# Side-chain swaps in an antibody against a RidA family protein

Target, a RidA family protein: MYLSGRTATDGDTDVLVGLGDIKAQTKQVLINLLAALELAGGTIDDIVRMRVYVTPPFSKELFAKIHEVRAEFFNKAHYPASTLVVVYQLAREGAMIEIDADAVIAQK

Starting antibody Fv, numbered sequentially along each chain: VH: QVQLVQSGAEVKKPGASVKLSCKASGYTFTKYRMNWVRQAPGQGLEWIGRIDPKDGETSYAQKFQGRATLTADESTSTAYMELSSLRSEDTAVYFCARFYSASDPTIRAYWGQGTLVTVSS VL: DIQMTQSPSSLSASVGDRVTITCRASQSNRHLLNWYQQKPGKAPKLLIYALSDLASGVPSRFSGSGSGTDFTLTISSLQPEDFATYYCQQDGVLSSTFGQGTKVEIK

Co-folded model of the target and the binder:
């Protein structure tokens, strides 16, 4: 299963949550990914790879904040493979982070 | 300012149905899902189901699938829950609730006052 | 449906005690984990939403955390108004589930 990129929008209202707050946006992006997994019969543990897109400015501190949030969601023993890149801009106004993911869900 | 006002207590016999109402005010009714939760005397909270008032989409706990029916009337901002084939173990206080939503700036959950349904022979 | 198993079912504590309540989910959906407080004859009150964030007006002595499928509500210094029943809740897109509850009683 391929999960398209998500930004920090509220799934009900399509309003960006957490303007200017990378931890709040990261949390909402991961919640949105989990919502998509739930609809497909999967869980967060089914994610095998993530691609993380962030806007400038980027720093070690910004990375640490993103990782702190991801650590709340993922099992330390089974962190998915992850690539993080800095991009000039994301399509959603005010978005600081976008994540897409690949998941392996056991279904028939 | 947000209020959920529920219908009054009901007494029913086994095998009957009950239809409860929950009138919402103080917000845009179609913006948020409405949930129904019950609590038997001395027992914990049990989720029954939810409805999206915008399009009528519903979901139910497996235990209530086929017995509970949720509806909503946008024109009166009122949600309804009907429970059929009542048994004595359905005796409980029934709540409607608007759960946490990331888009709600107040960061609160809102619950009705509860409606006691008593099922007895 | 996701199962939520809460422990202990009850506990006795004194004012000033640190209280810890645990909740276990049958699946890894912990970010949608909320905590409620309920007093007799009242509707539940939201304390913690989205695993660890405090609801409006909730004192900072309450905190939520989790790892894997295990979640914890902590009251750092129990106050007289904190004697109540506490419930965890998983609230996903398809369904919601409450734990069985934990009654916190005065010792």
């Amino acid at each position: 299963m391929y999960l398209s990129g998500r930004t920090a929008t509220d799934g009900d209202t399509d309003v960006l949550v957490g303007l200017g707050d990378i931890k709040a946006q990261t949390k909402q992006v991961l919640i949105n990914l989990l919502a998509a997994l739930e609809l497909a019969g999967g869980t967060i543990d089914d994610i095998v790879r993530m691609r993380v897109y962030v806007t400038p400015p980027f720093s070690k501190e910004l990375f640490a904040k993103i990782h702190e949030v991801r650590a709340e969601f993922f099992n330390k023993a089974h962190y998915p493979a992850s690539t993080l890149v800095v991009v000039y801009q994301l399509a959603r106004e005010g978005a600081m982070i976008e994540i897409d993911a690949d998941a392996v869900i056991a279904q028939k | 300012q947000v209020q959920l006002v529920q219908s009054g207590a009901e007494v029913k016999k086994p095998g009957a149905s009950v239809k409860l109402s929950c009138k919402a005010s103080g917000y845009t009714f179609t913006k948020y899902r409405m949930n129904w939760v019950r609590q038997a005397p001395g027992q914990g909270l049990e989720w029954i189901g939810r409805i999206d008032p915008k399009d009528g989409e519903t979901s139910y706990a497996q235990k209530f699938q086929g017995r509970a029916t949720l509806t909503a009337d946008e024109s009166t901002s009122t949600a309804y829950m009907e429970l059929s084939s009542l048994r004595s173990e359905d005796t409980a206080v029934y709540f409607c609730a608007r759960f946490y939503s990331a888009s709600d700036p107040t960061i609160r959950a809102y619950w009705g006052q509860g409606t006691l349904v008593t099922v007895s022979s | 449906d996701i199962q939520m198993t809460q422990s202990p079912s009850s506990l006795s504590a004194s004012v000033g005690d640190r209280v810890t309540i645990t909740c276990r989910a049958s699946q890894s959906n912990r970010h949608l984990l909320n905590w409620y407080q309920q007093k007799p004859g009242k509707a539940p009150k939201l304390l913690i939403y989205a695993l660890s964030d405090l609801a409006s007006g909730v004192p900072s002595r309450f905190s939520g955390s989790g790892s894997g499928t295990d979640f914890t509500l902590t009251i750092s210094s129990l106050q007289p108004e904190d004697f109540a029943t506490y419930y965890c809740q998983q609230d996903g897109v398809l369904s919601s589930t409450f734990g069985q509850g934990t009654k916190v009683e005065i010792k």

None of these antibodies was made or tested, so all structures and binding effects are computed predictions.

1. Light S28T with light R30H made predicted binding about the same as for the starting design, which remained the reference. Threonine kept serine's hydrogen bond to target D45 and added packing there. Histidine grazed target L34 and E72, whereas arginine had held no steady contact. These additions apparently counted for little.

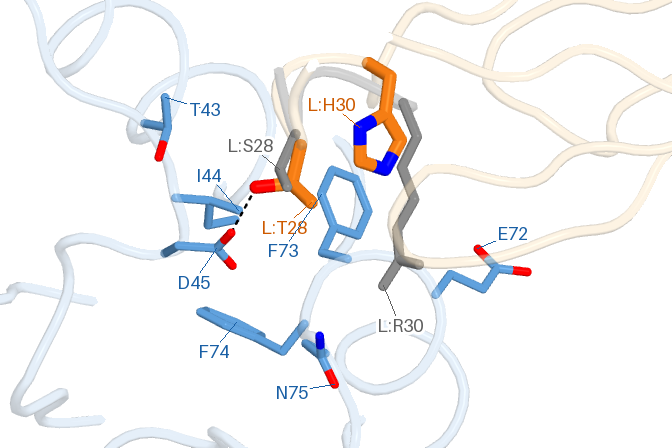
Light S28T and R30H near target D45, E72 and F73, with old side chains gray, new ones orange and target residues blue. In every panel, a dashed line is a polar contact in that particular model; the text follows the consensus of the predictions, so the two can differ.

2. With light S95P, the antibody was predicted to bind far worse. Serine had only brushed target E38, yet the candidate could not be placed reliably on the target. Proline restricts the backbone and may have distorted neighboring light V93 and L94, which both made backbone hydrogen bonds with target E38.

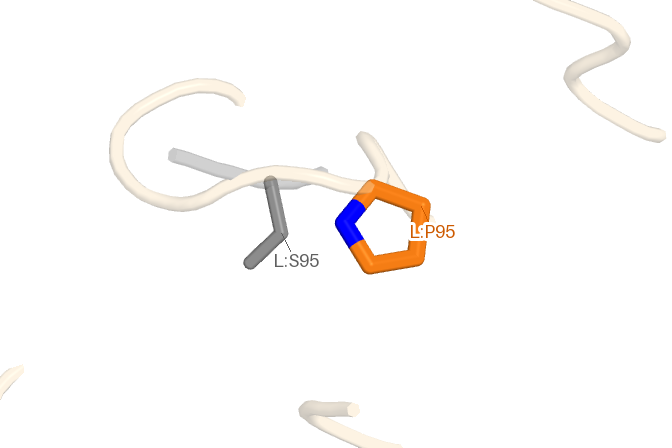
Light S95P, with no target residue close enough to draw.

3. Light H31M with light G92D was expected to weaken binding greatly. Histidine had rested against target L34 and F73, and glycine had lain just beside target E38. No dependable complex emerged. Aspartate may have repelled that glutamate, but either swap could have been responsible.

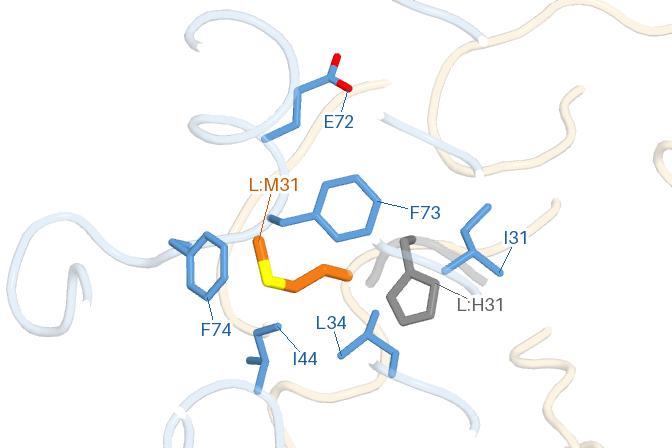
Light H31M near target I31, L34 and F73.

4. Light H31W and light A50W were evaluated together, and the prediction was strongly unfavorable. In the reference, histidine packed against target L34 and F73, while alanine made a backbone hydrogen bond with target K27. The candidate's placement was uncertain, perhaps because two tryptophans were more than this helical surface could accommodate.

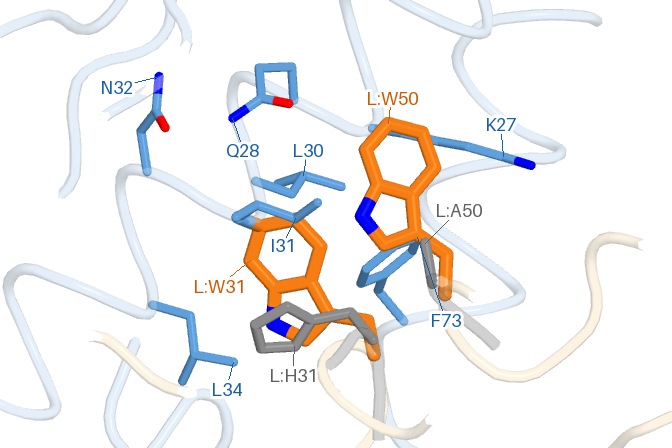
Light H31W and A50W near target K27, I31, L34 and F73.

5. For light S28D with light L94H, modelling gave severely impaired binding. Serine had hydrogen-bonded to target D45, and leucine had packed against target E38 and L39. No trustworthy arrangement replaced these contacts. Repulsion between aspartates and loss of hydrophobic packing were both plausible causes.

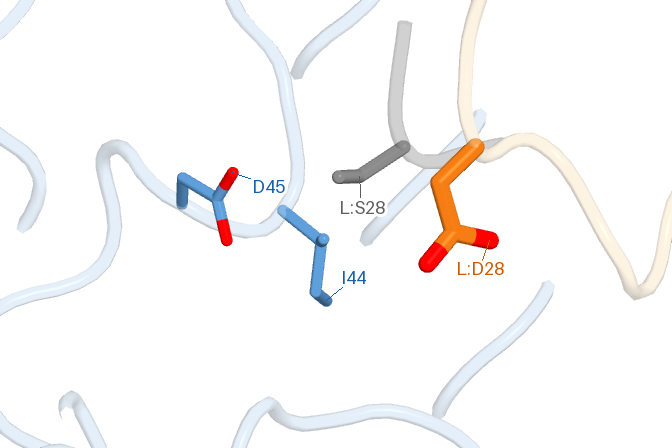
Light S28D beside target I44 and D45.

6. Heavy R33Y with light R30I made predicted binding much weaker. Heavy R33 had formed a salt bridge with target D12, whereas light R30 had no regular partner. Tyrosine cannot replace a positive charge, making the heavy swap the likelier culprit, although the candidate's structure was too uncertain to confirm this.

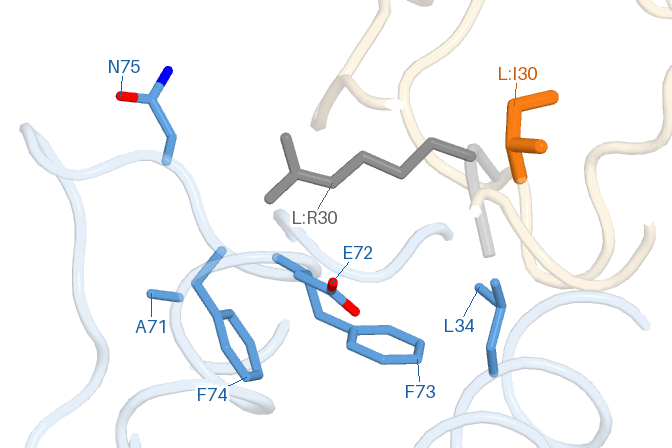
Light R30I, overlaid on the reference pose, near target L34, E72 and F73.

7. With light S28D and light L32Y, the antibody was predicted to bind worse. Aspartate again replaced the serine bonded to target D45, and tyrosine enlarged a leucine that had just reached target I31. The binding geometry was unresolved, leaving repulsion and crowding as possible explanations.

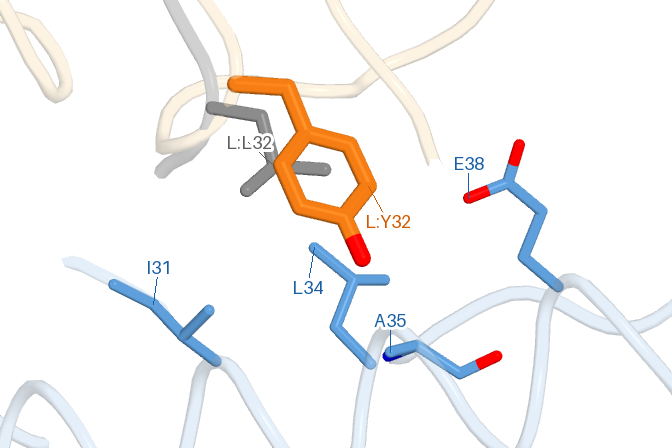
Light L32Y near target I31, L34, A35 and E38.

8. Light G92Q with light L94Y was expected to weaken binding sharply. Glycine had skimmed target E38, while leucine made a backbone hydrogen bond there and also packed against target L39. The candidate found no convincing fit, suggesting that this light-chain loop had little room for extra bulk.

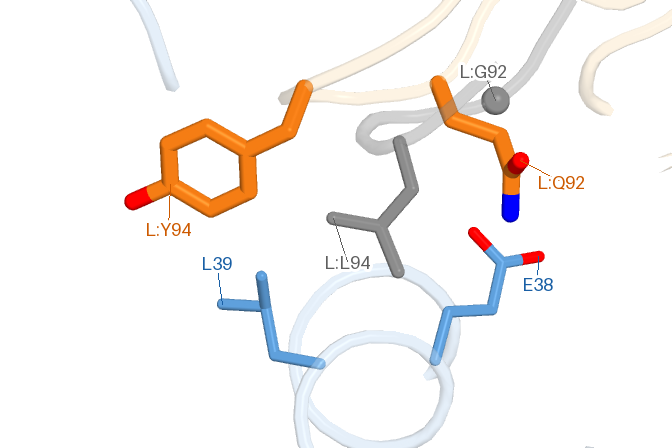
Light L94Y and G92Q beside target E38 and L39.

9. Heavy Y32H and light S52N were assessed together, and the prediction was favorable. Histidine lightly touched target T13, where tyrosine had made no lasting contact. Asparagine kept serine's hydrogen bond to target K27 and added one to target E72, plausibly because its longer amide both accepts and donates. Elsewhere, heavy S101 and A102 gained hydrogen bonds to target D10, and heavy S103 to target T13, while light S28, H31 and L51 lost contacts with target D45, L34 and E72, respectively. Neither swap could be credited alone, and both entered the reference.

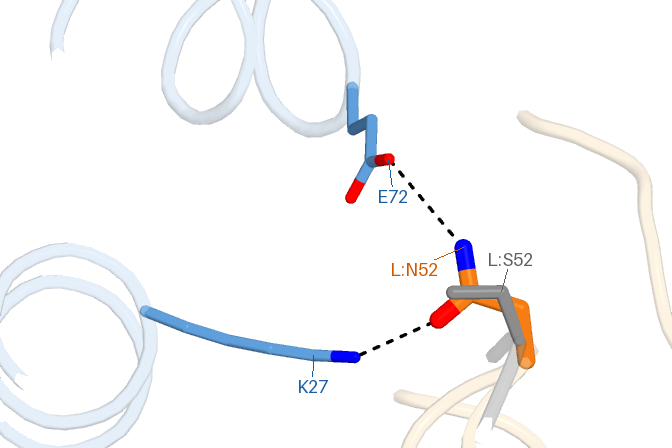
Light S52N with target K27 and E72.

10. For heavy S101Q with light D53E, modelling gave essentially unaltered binding. Glutamine traded serine's hydrogen bond to target D10 for packing. Glutamate preserved the salt bridge to target K27 and also packed against it, suggesting that charge mattered more than length there. Neither swap was kept.

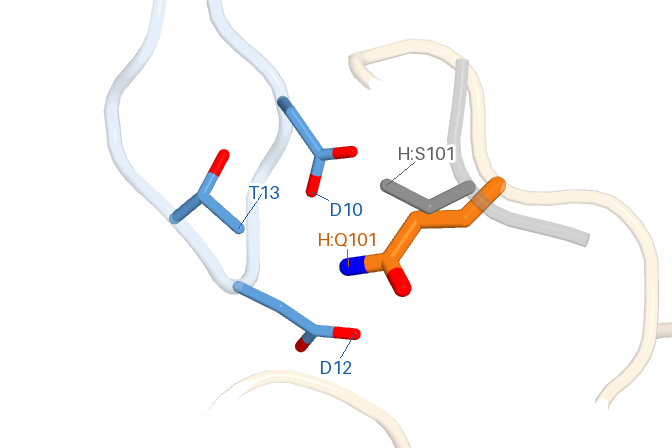
Heavy S101Q near target D10, D12 and T13.

11. Heavy D52N made predicted binding stronger and joined the reference. Neither residue steadily touched the target, and heavy A102 lost its backbone hydrogen bond to target D10, so the contacts did not explain the gain. Removing a negative charge may have suited the acidic target site.

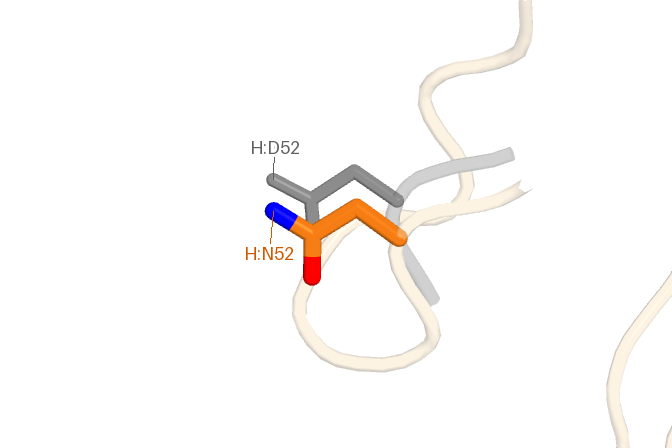
Heavy D52N, with no target residue within drawing range.

12. With heavy E57G, the antibody was predicted to bind about equally well, and the reference stood. Neither glutamate nor glycine engaged the target, although heavy A102 regained its backbone bond to target D10. Removing negative charge was evidently no general recipe.

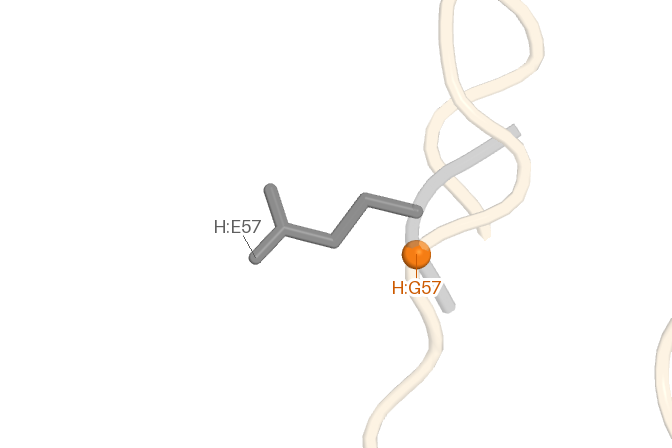
Heavy E57G, with no target residue near enough to show.

13. Heavy K31I with light R30K was expected to weaken binding. Isoleucine packed against target T13, which the original lysine had only grazed. Light R30 by now hydrogen-bonded to the backbone of target E72, and its replacement made no stable contact. Losing arginine's reach may have outweighed the added packing.

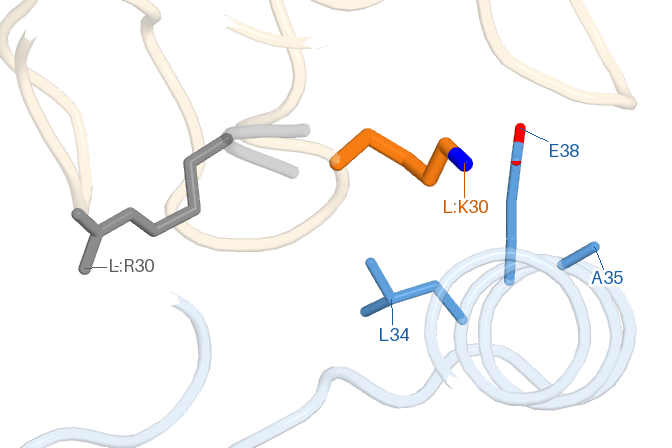
Light R30K, with the reference overlaid on the new pose, near target L34, A35 and E38.

14. Heavy A102P and light L33I were evaluated together, and the computed verdict was favorable. Alanine had packed only against target V17, whereas proline also reached target D10 and Q28. Heavy R33 gained packing on target D12, while light position 33 had no steady contact before or after. Proline may have filled space and stiffened its loop, but its effect was not isolated. Both swaps passed into the reference.

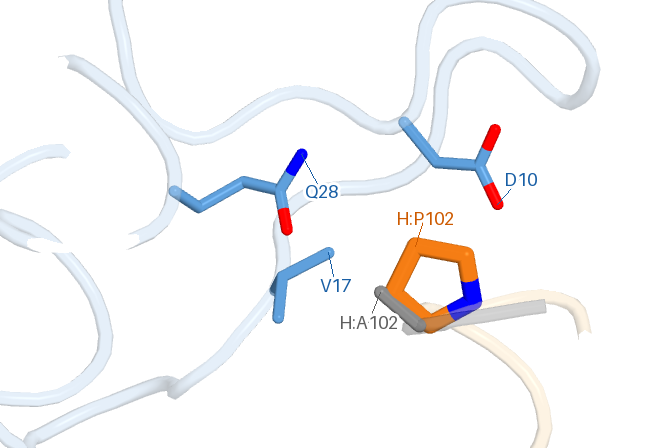
Heavy A102P among target D10, V17 and Q28.

15. For light N52E, modelling gave greatly impaired binding. Asparagine had hydrogen-bonded to target K27, whereas glutamate put a negative charge close to target E72. Heavy R33 also lost its packing on target D12. Since neutral serine and asparagine were both accommodated here, repulsion was the likely cause.

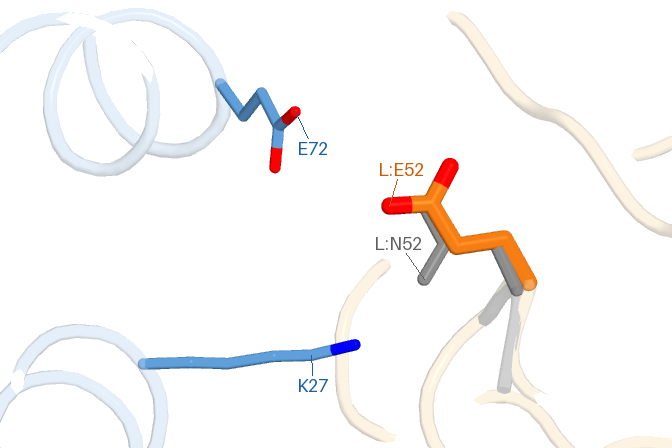
Light N52E with target K27 and E72.

16. Heavy S101R with light L94M made predicted binding weaker. Arginine replaced serine's hydrogen bond to target D10 with salt bridges to target D10 and D12, and methionine kept leucine's contacts. Light R30 gained a bond to the backbone of target F73, while heavy K31 lost packing on target T13. These mostly attractive changes did not explain the decline.

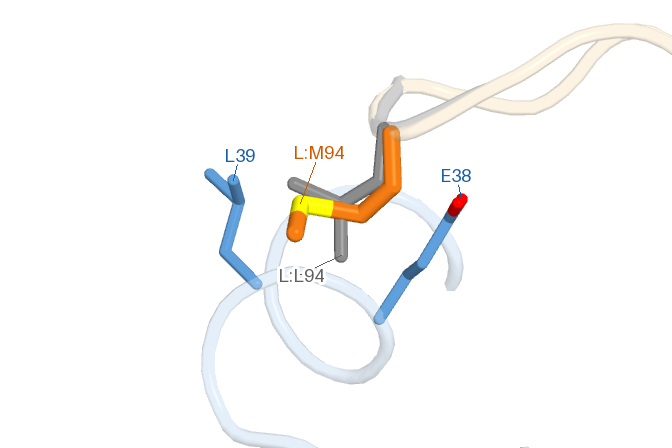
Light L94M beside target E38 and L39.

17. With heavy R33A and light R30L, the antibody was predicted to bind worse. Alanine gave up the salt bridge and packing with target D12, and leucine gave up the hydrogen bond and packing with target E72. A regained bond from light N52 to target E72 apparently could not compensate.

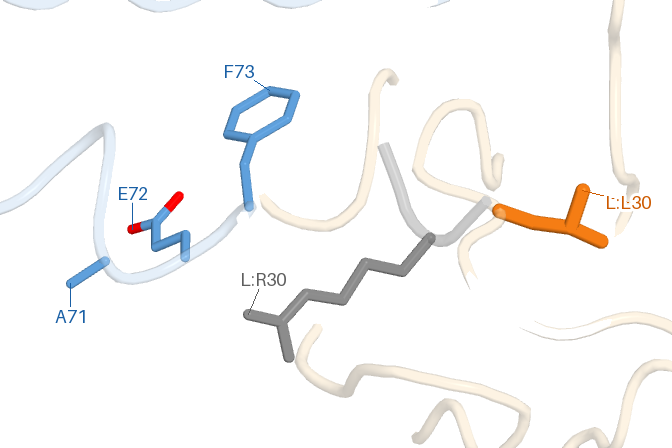
Light R30L near target A71, E72 and F73.

18. Heavy P102F with light H31N was expected to weaken binding. Phenylalanine kept proline's contacts with target V17 and Q28 but exchanged target D10 for I31. Asparagine still packed against target F73, and bonded to the backbone of target E72 instead of packing on that residue. Losing either proline's rigidity or histidine's ring could have mattered.

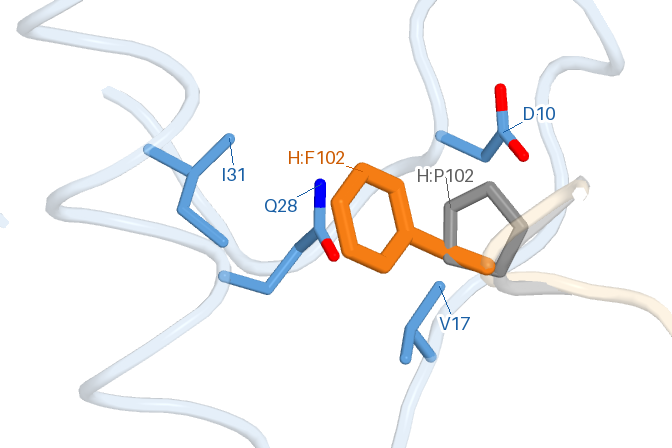
Heavy P102F among target D10, V17, Q28 and I31.

The best design was candidate 14, predicted to bind far better than the start. It carried heavy Y32H, D52N and A102P, with light L33I and S52N.

Its sequence: VH: QVQLVQSGAEVKKPGASVKLSCKASGYTFTKHRMNWVRQAPGQGLEWIGRINPKDGETSYAQKFQGRATLTADESTSTAYMELSSLRSEDTAVYFCARFYSPSDPTIRAYWGQGTLVTVSS VL: DIQMTQSPSSLSASVGDRVTITCRASQSNRHLINWYQQKPGKAPKLLIYALNDLASGVPSRFSGSGSGTDFTLTISSLQPEDFATYYCQQDGVLSSTFGQGTKVEIK

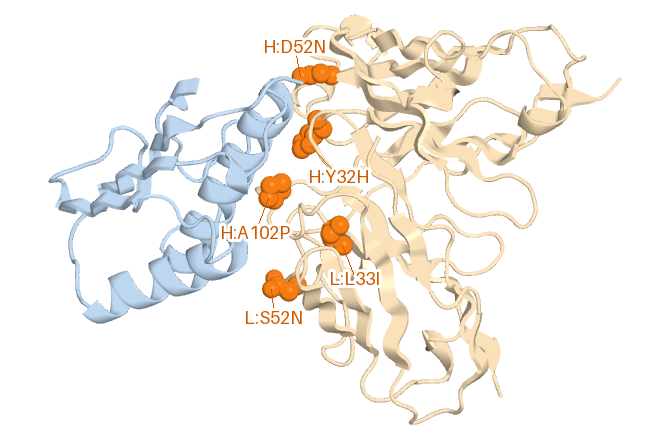
The final complex, with the target pale blue, the antibody pale orange and side chains changed from the start as orange spheres.

At the target's acidic loop, the predictions favored a positive charge at heavy R33 for target D12, and small hydrogen-bonding side chains at heavy S101 and S103 for target D10, although glutamine was tolerated at heavy 101. Heavy K31 and S103 held target T13, and compact heavy P102 fitted against target D10, V17 and Q28. Asparagine was preferred to aspartate at heavy 52 despite making no steady contact.

Along the target's helices, they favored an acid at light 53 and a neutral hydrogen-bonding group at light 52, both facing target K27. Light R30 reached target E72, and the ring of light H31 lay against target E72 and F73. Aliphatic light V93 and L94 covered target L39 while their backbones bonded to target E38.

The clearest things to avoid were glutamate at light 52 and proline at light 95. Paired swaps argued more tentatively against aspartate at light 28, extra bulk at light 31, 32, 50, 92 or 94, and replacing heavy R33 or light R30. Additional salt bridges did not guarantee stronger predicted binding.